The starting design is a 92-residue helical minibinder that lays its first helix against a NUDIX hydrolase from Streptomyces.

Target: MTSRQTWVHLLVWRPVEPARPLDVSRAWPRVLQVAGGGAPAPPGVILRPDESIRAAAGRIASALGLRPPTLPRVLAVDQRPAEGDCPEELSLIVDGGWLADDVPVACTCGQHPWSWTPVAELGRLALVHALRALMVGQPPPALWNGTPFRLATDPDPDSEPVPEPAPDPDPDPDPGHRPAP

Starting design: DEKKFFSKQKFYLLILLVYIKYMIKKFKKKGDDSSLEFFEKEKDELKKKLDKNMSDDDSKEFLKKMIKKIKKRLSKEYSSEFDNLVDDFGLD

Predicted starting complex, target first:
Amino acid sequence: MTSRQTWVHLLVWRPVEPARPLDVSRAWPRVLQVAGGGAPAPPGVILRPDESIRAAAGRIASALGLRPPTLPRVLAVDQRPAEGDCPEELSLIVDGGWLADDVPVACTCGQHPWSWTPVAELGRLALVHALRALMVGQPPPALWNGTPFRLATDPDPDSEPVPEPAPDPDPDPDPGHRPAP
Amino acid sequence: DEKKFFSKQKFYLLILLVYIKYMIKKFKKKGDDSSLEFFEKEKDELKKKLDKNMSDDDSKEFLKKMIKKIKKRLSKEYSSEFDNLVDDFGLD
């Protein structure tokens, strides 16, 4: 079975305080999700052959009655292993921007209501990582089912970019298998 | 100072909450009632803290304590995954 799918999801969110949308000290924002028969998820499409991430994000935005993002930013990349009948997915979570409370979202599909999920009720780690990347300004993390996987040279996500990879101070990466130089 | 109107510790609490929910789902599938009881208790404790407006220092101490408890509970099967998750927090 070779039916791996690439998904693009648009993260659309509502801050409690539009004057300071990144300020979560007083309240958590809400995230737009579709309640369509399975677990809730942000609006998304399967990426078509030869389709750019920007074009896919535009298709999602159009379905919501929103302006397409001109420079969509990838906030997280999540590899989701196959489970049951669901094929393996590569999920790209893209910044869809934020909306003030008085800006409506139209659903052109008509099948299921959109819901505004408080961040504390999200069930997908990848969405929380995407929000953190957005608000802290970090590079998009690479995730395995919502959990970061680290390479030996990955920098601390809270630190400034490291211009040189630091040597690993930890034990040998392969202590039982040392090839000769 | 624009970075100071957001709290990274609140995001770490949230990440941990979602991870605990994920583990609860796994232990329900396995029928591991002891682990399920532990993680359900930790979920409830974490939700209470998430609803409070704790200082960054109090959040950091709570995170360190909860991470330590979870590490002691997790089998080797999950330890690397959890270490990768919490190492991003940059706690002492």

Along that helix, binder F11, L14, I15 and V18 face target W28 and the stretch from V119 to M135, while K10 and K21 hydrogen-bond to the target backbone. The binder's second and fourth helices add outlying contacts. All structures and binding outcomes here are computed predictions, with no measurements behind them.

Round one builds Y22W from the starting design, and the variant is predicted to bind neither more nor less strongly. The tyrosine only grazes target N145, and tryptophan finds no lasting partner, so the larger ring seems to add nothing. The starting design remains the running best.

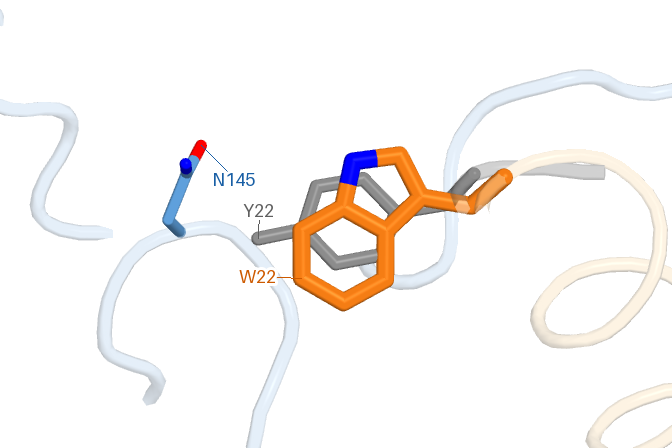
Y22W near target N145, with the old side chain in gray, the new one in orange and target residues in blue. Here and below, any dashes link polar atoms that lie close in one sampled model; the text goes by what most predictions agree on, which may be fewer bonds.

In round two, L14W sharply reduces predicted engagement. Leucine nestles among target W28, V119 and V128, whereas with tryptophan the binder can no longer be placed reliably. The space probably cannot hold so bulky a ring.

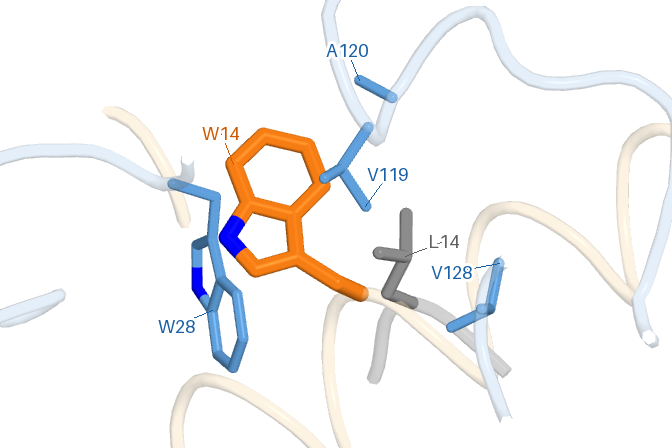
L14W with target W28, V119, A120 and V128.

Once V18D is introduced in round three, the design becomes a far weaker binder in the prediction. Valine lies against target G123, R124 and L125, and aspartate leaves the binding arrangement uncertain. Even with an arginine nearby, shielding a carboxylate from water here is likely too costly.

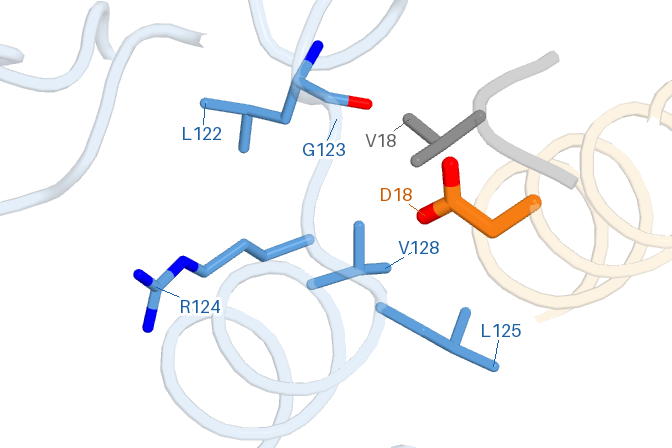
V18D with target L122, G123, R124, L125 and V128.

Round four evaluates D88N, which neither helps nor hurts predicted binding. Both side chains rest on target P148, suggesting that this contact needs no charge. Elsewhere, binder F6 reaches target L22, and binder K47 loses its salt bridge to target E121. The change is set aside.

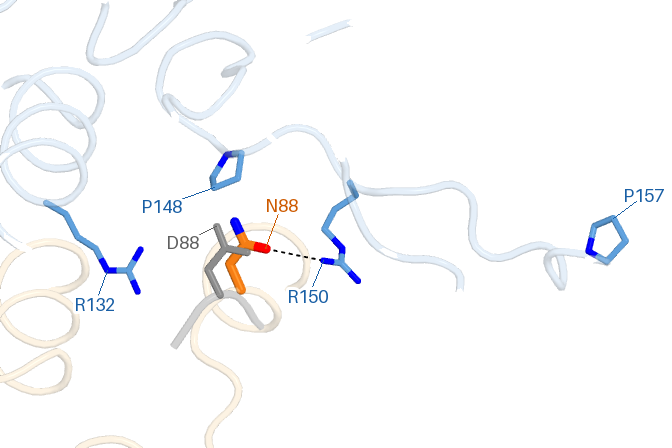
D88N with target R132, P148, R150 and P157.

The F6W variant of round five is expected to bind about as well as the running best. Phenylalanine touches target V136, and tryptophan touches M135 instead. This looks like an even trade of nonpolar contacts, and F6 stays.

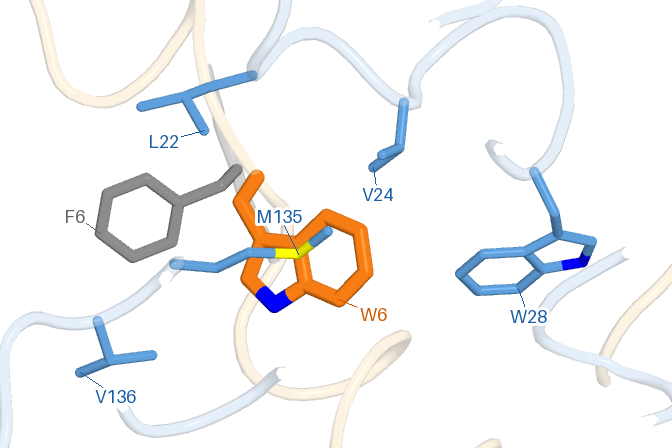
F6W with target L22, V24, W28, M135 and V136.

In round six, Y22N improves predicted engagement. Where tyrosine skims target N145, asparagine brushes G123 and L125, and binder K8 gains a contact with target V136. Since tryptophan brought no benefit, a small polar residue may suit this margin better than a ring, though such faint contacts do not fully explain the gain. This variant becomes the running best.

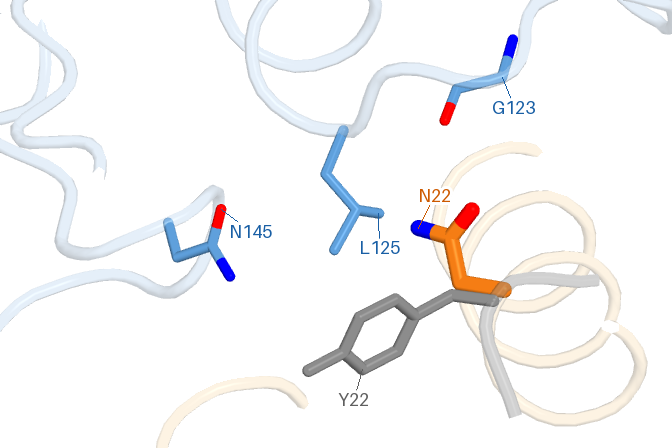
Y22N with target G123, L125 and N145.

With F11M in round seven, the modelled binding becomes weaker. Phenylalanine spans target W28, L131, R132, M135 and V136, but methionine keeps only W28 and R132. Binder K8 and D88 also lose contacts, and K10 loses a hydrogen bond to the backbone of target V24. A broad, rigid ring apparently fills this site better than a flexible chain.

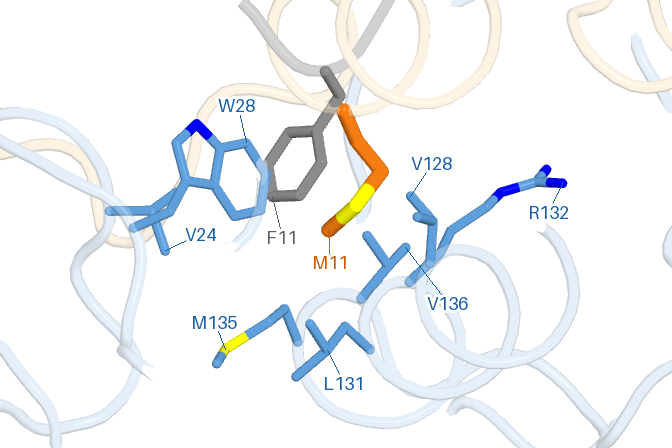
F11M with target W28, L131, R132, M135 and V136.

Round eight tests D92N, which makes no real difference to predicted binding. Neither residue at the binder's tail end holds on to the target, so the side-chain charge there seems unimportant. The running best stands.

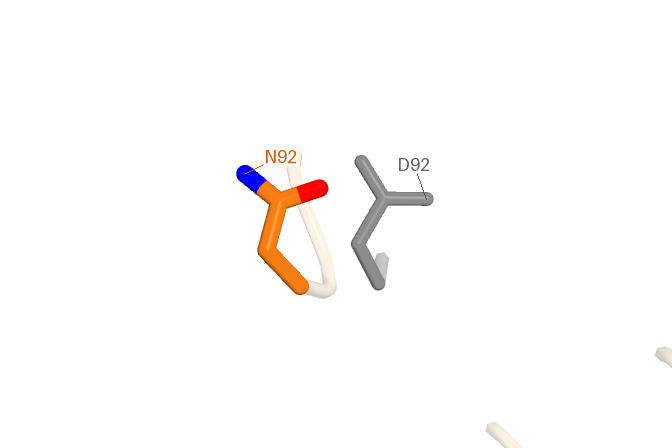
D92N, with no target residue close enough to draw.

Round nine builds L85I, and its computed binding is on a par with the running best. Leucine, on the fourth helix, lightly touches target L125, H129 and G146 through P148, while isoleucine settles on T147. Binder L50 gains target A120 as binder K8 loses target V136. The shifts appear to balance, and L85 stays.

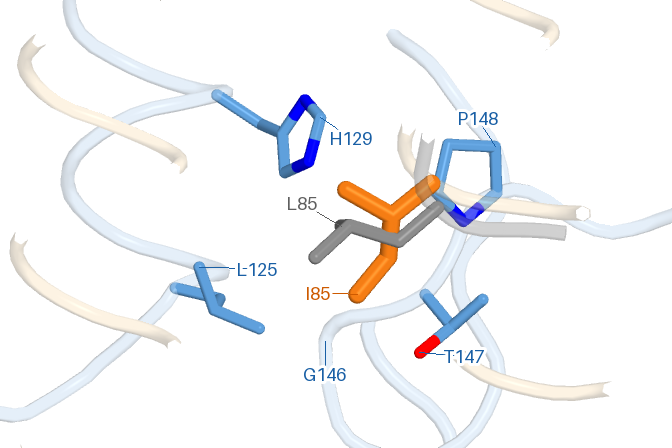
L85I with target L125, H129, G146, T147 and P148.

In round ten, I15V lowers predicted engagement. Isoleucine sits against target V128 and H129, while the shorter valine meets L125 instead. Binder F6 and F11 pick up contacts, but K8 loses target V136 and K10 loses its hydrogen bonds to the backbone of target V24 and S25. Removing a single methyl group may be enough to seat the helix less well.

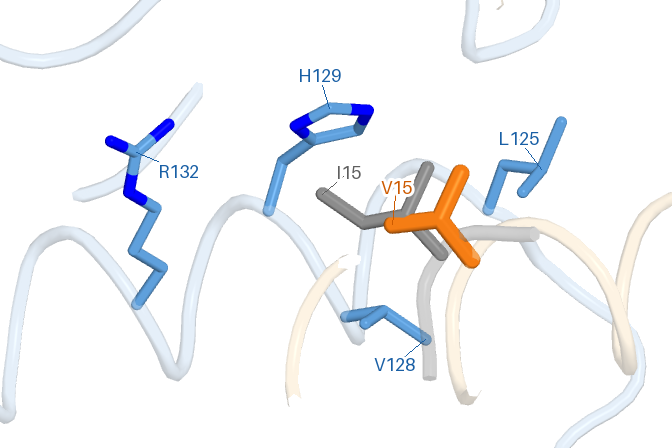
I15V with target L125, V128, H129 and R132.

Once L14Q is introduced in round eleven, the design is expected to bind far more weakly. Leucine's fit among target W28, V119 and V128 gives way to a complex with no dependable arrangement. Glutamine is similar in size but polar, so together with L14W this suggests that the site demands both moderate size and nonpolar character.

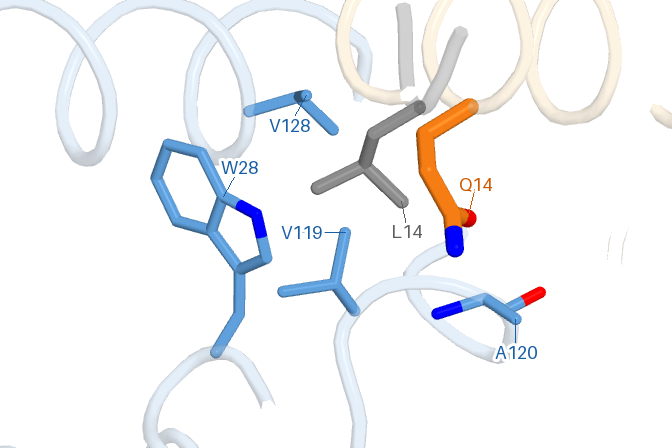
L14Q with target W28, V119, A120 and V128.

Round twelve evaluates Y19W, which leaves predicted binding much as it was. Tyrosine makes only slight contact with target L125 in the running best, and tryptophan leans on it more fully. Binder V18 loses target R124, however, perhaps cancelling any benefit. The change is not kept.

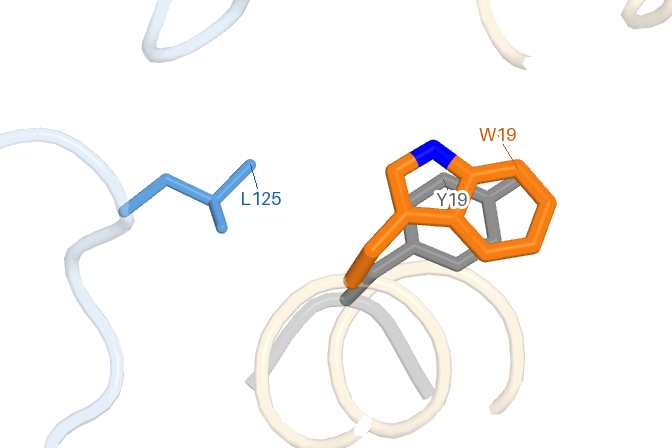
Y19W with target L125.

The S7M variant of round thirteen is predicted to be the stronger binder. Serine has no consistent partner, whereas methionine reaches target V24 and M135. Its long nonpolar chain plausibly covers hydrophobic surface that serine leaves unused, outweighing the loss of binder D88's contact with target P148. S7M joins Y22N in the running best.

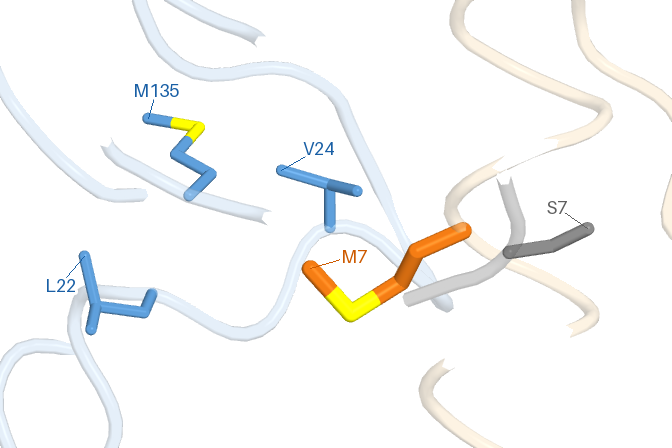
S7M with target L22, V24 and M135.

Round fourteen tries F11M again, now alongside M7, and predicted engagement falls. Methionine retains target W28, L131 and R132 but gives up phenylalanine's contacts with M135 and V136. Binder V18 gains target V128, which evidently does not compensate. The same outcome in both backgrounds strengthens the case for the ring, and F11 stays.

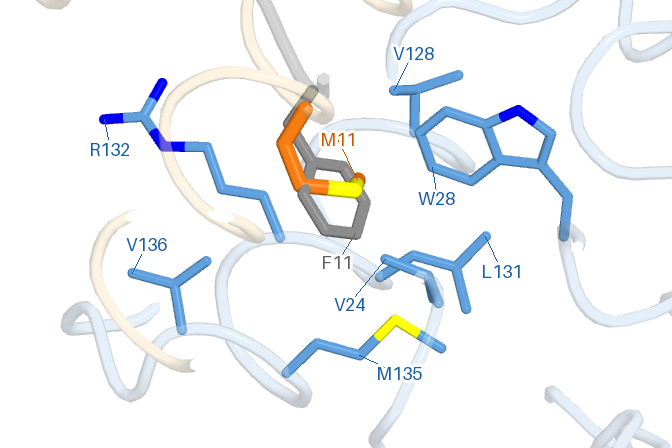
F11M with target W28, L131, R132, M135 and V136.

With F5A in round fifteen, the design becomes a tighter binder in the prediction. F5 lay against target L22 and D23 at the start, but has no stable contact in the running best, and neither does alanine. The gains come elsewhere: binder K4 hydrogen-bonds to the backbone of target V136, M7 reaches that same residue, and D88 regains target P148. Replacing an idle ring with helix-favoring alanine may let this end of the helix settle, although the link is indirect. The change is kept.

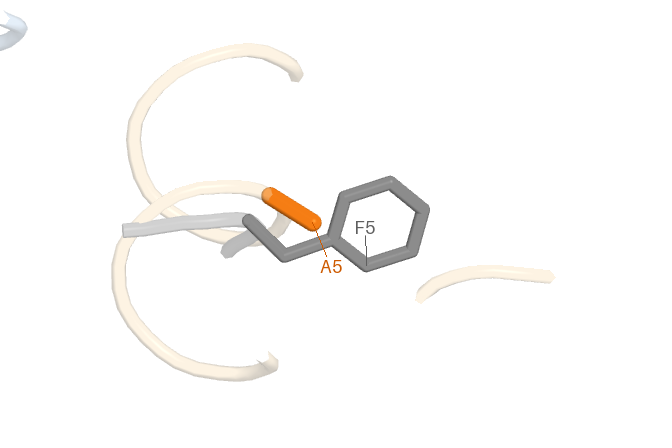
F5A, with no target residue close enough to draw.

The best design overall carries F5A, S7M and Y22N. It is predicted to bind far better than the starting design, with a confidently modelled interface.

Final design: DEKKAFMKQKFYLLILLVYIKNMIKKFKKKGDDSSLEFFEKEKDELKKKLDKNMSDDDSKEFLKKMIKKIKKRLSKEYSSEFDNLVDDFGLD

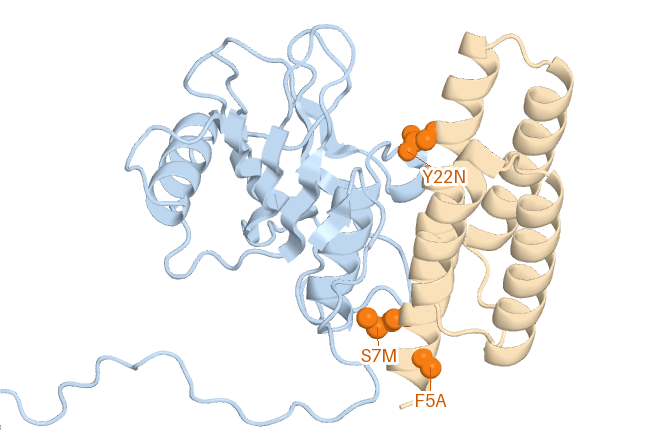
The final complex, with the target in pale blue, the binder in pale orange and the side chains that differ from the start as orange spheres.

For this target, the predictions favor a helix with a closely fitted nonpolar face. Binder position 11 prefers phenylalanine, reaching from target W28 to M135 and V136. Position 14 wants leucine among target W28, V119 and V128, position 15 needs the reach of isoleucine toward target V128 and H129, and position 18 suits a small nonpolar residue such as valine beside target G123 through L125. Methionine at position 7 extends this face to target V24 and M135, while binder K4, K10 and K21 flank it with hydrogen bonds to the target backbone.

At the margins, the predictions favor alanine at binder position 5 and asparagine at 22 over aromatic rings, and are indifferent to the conservative changes tried at 6, 19, 85, 88 and 92. They argue against extra bulk or polarity at 14, a negative charge at 18, trading the ring at 11 for a flexible chain, and shortening the side chain at 15.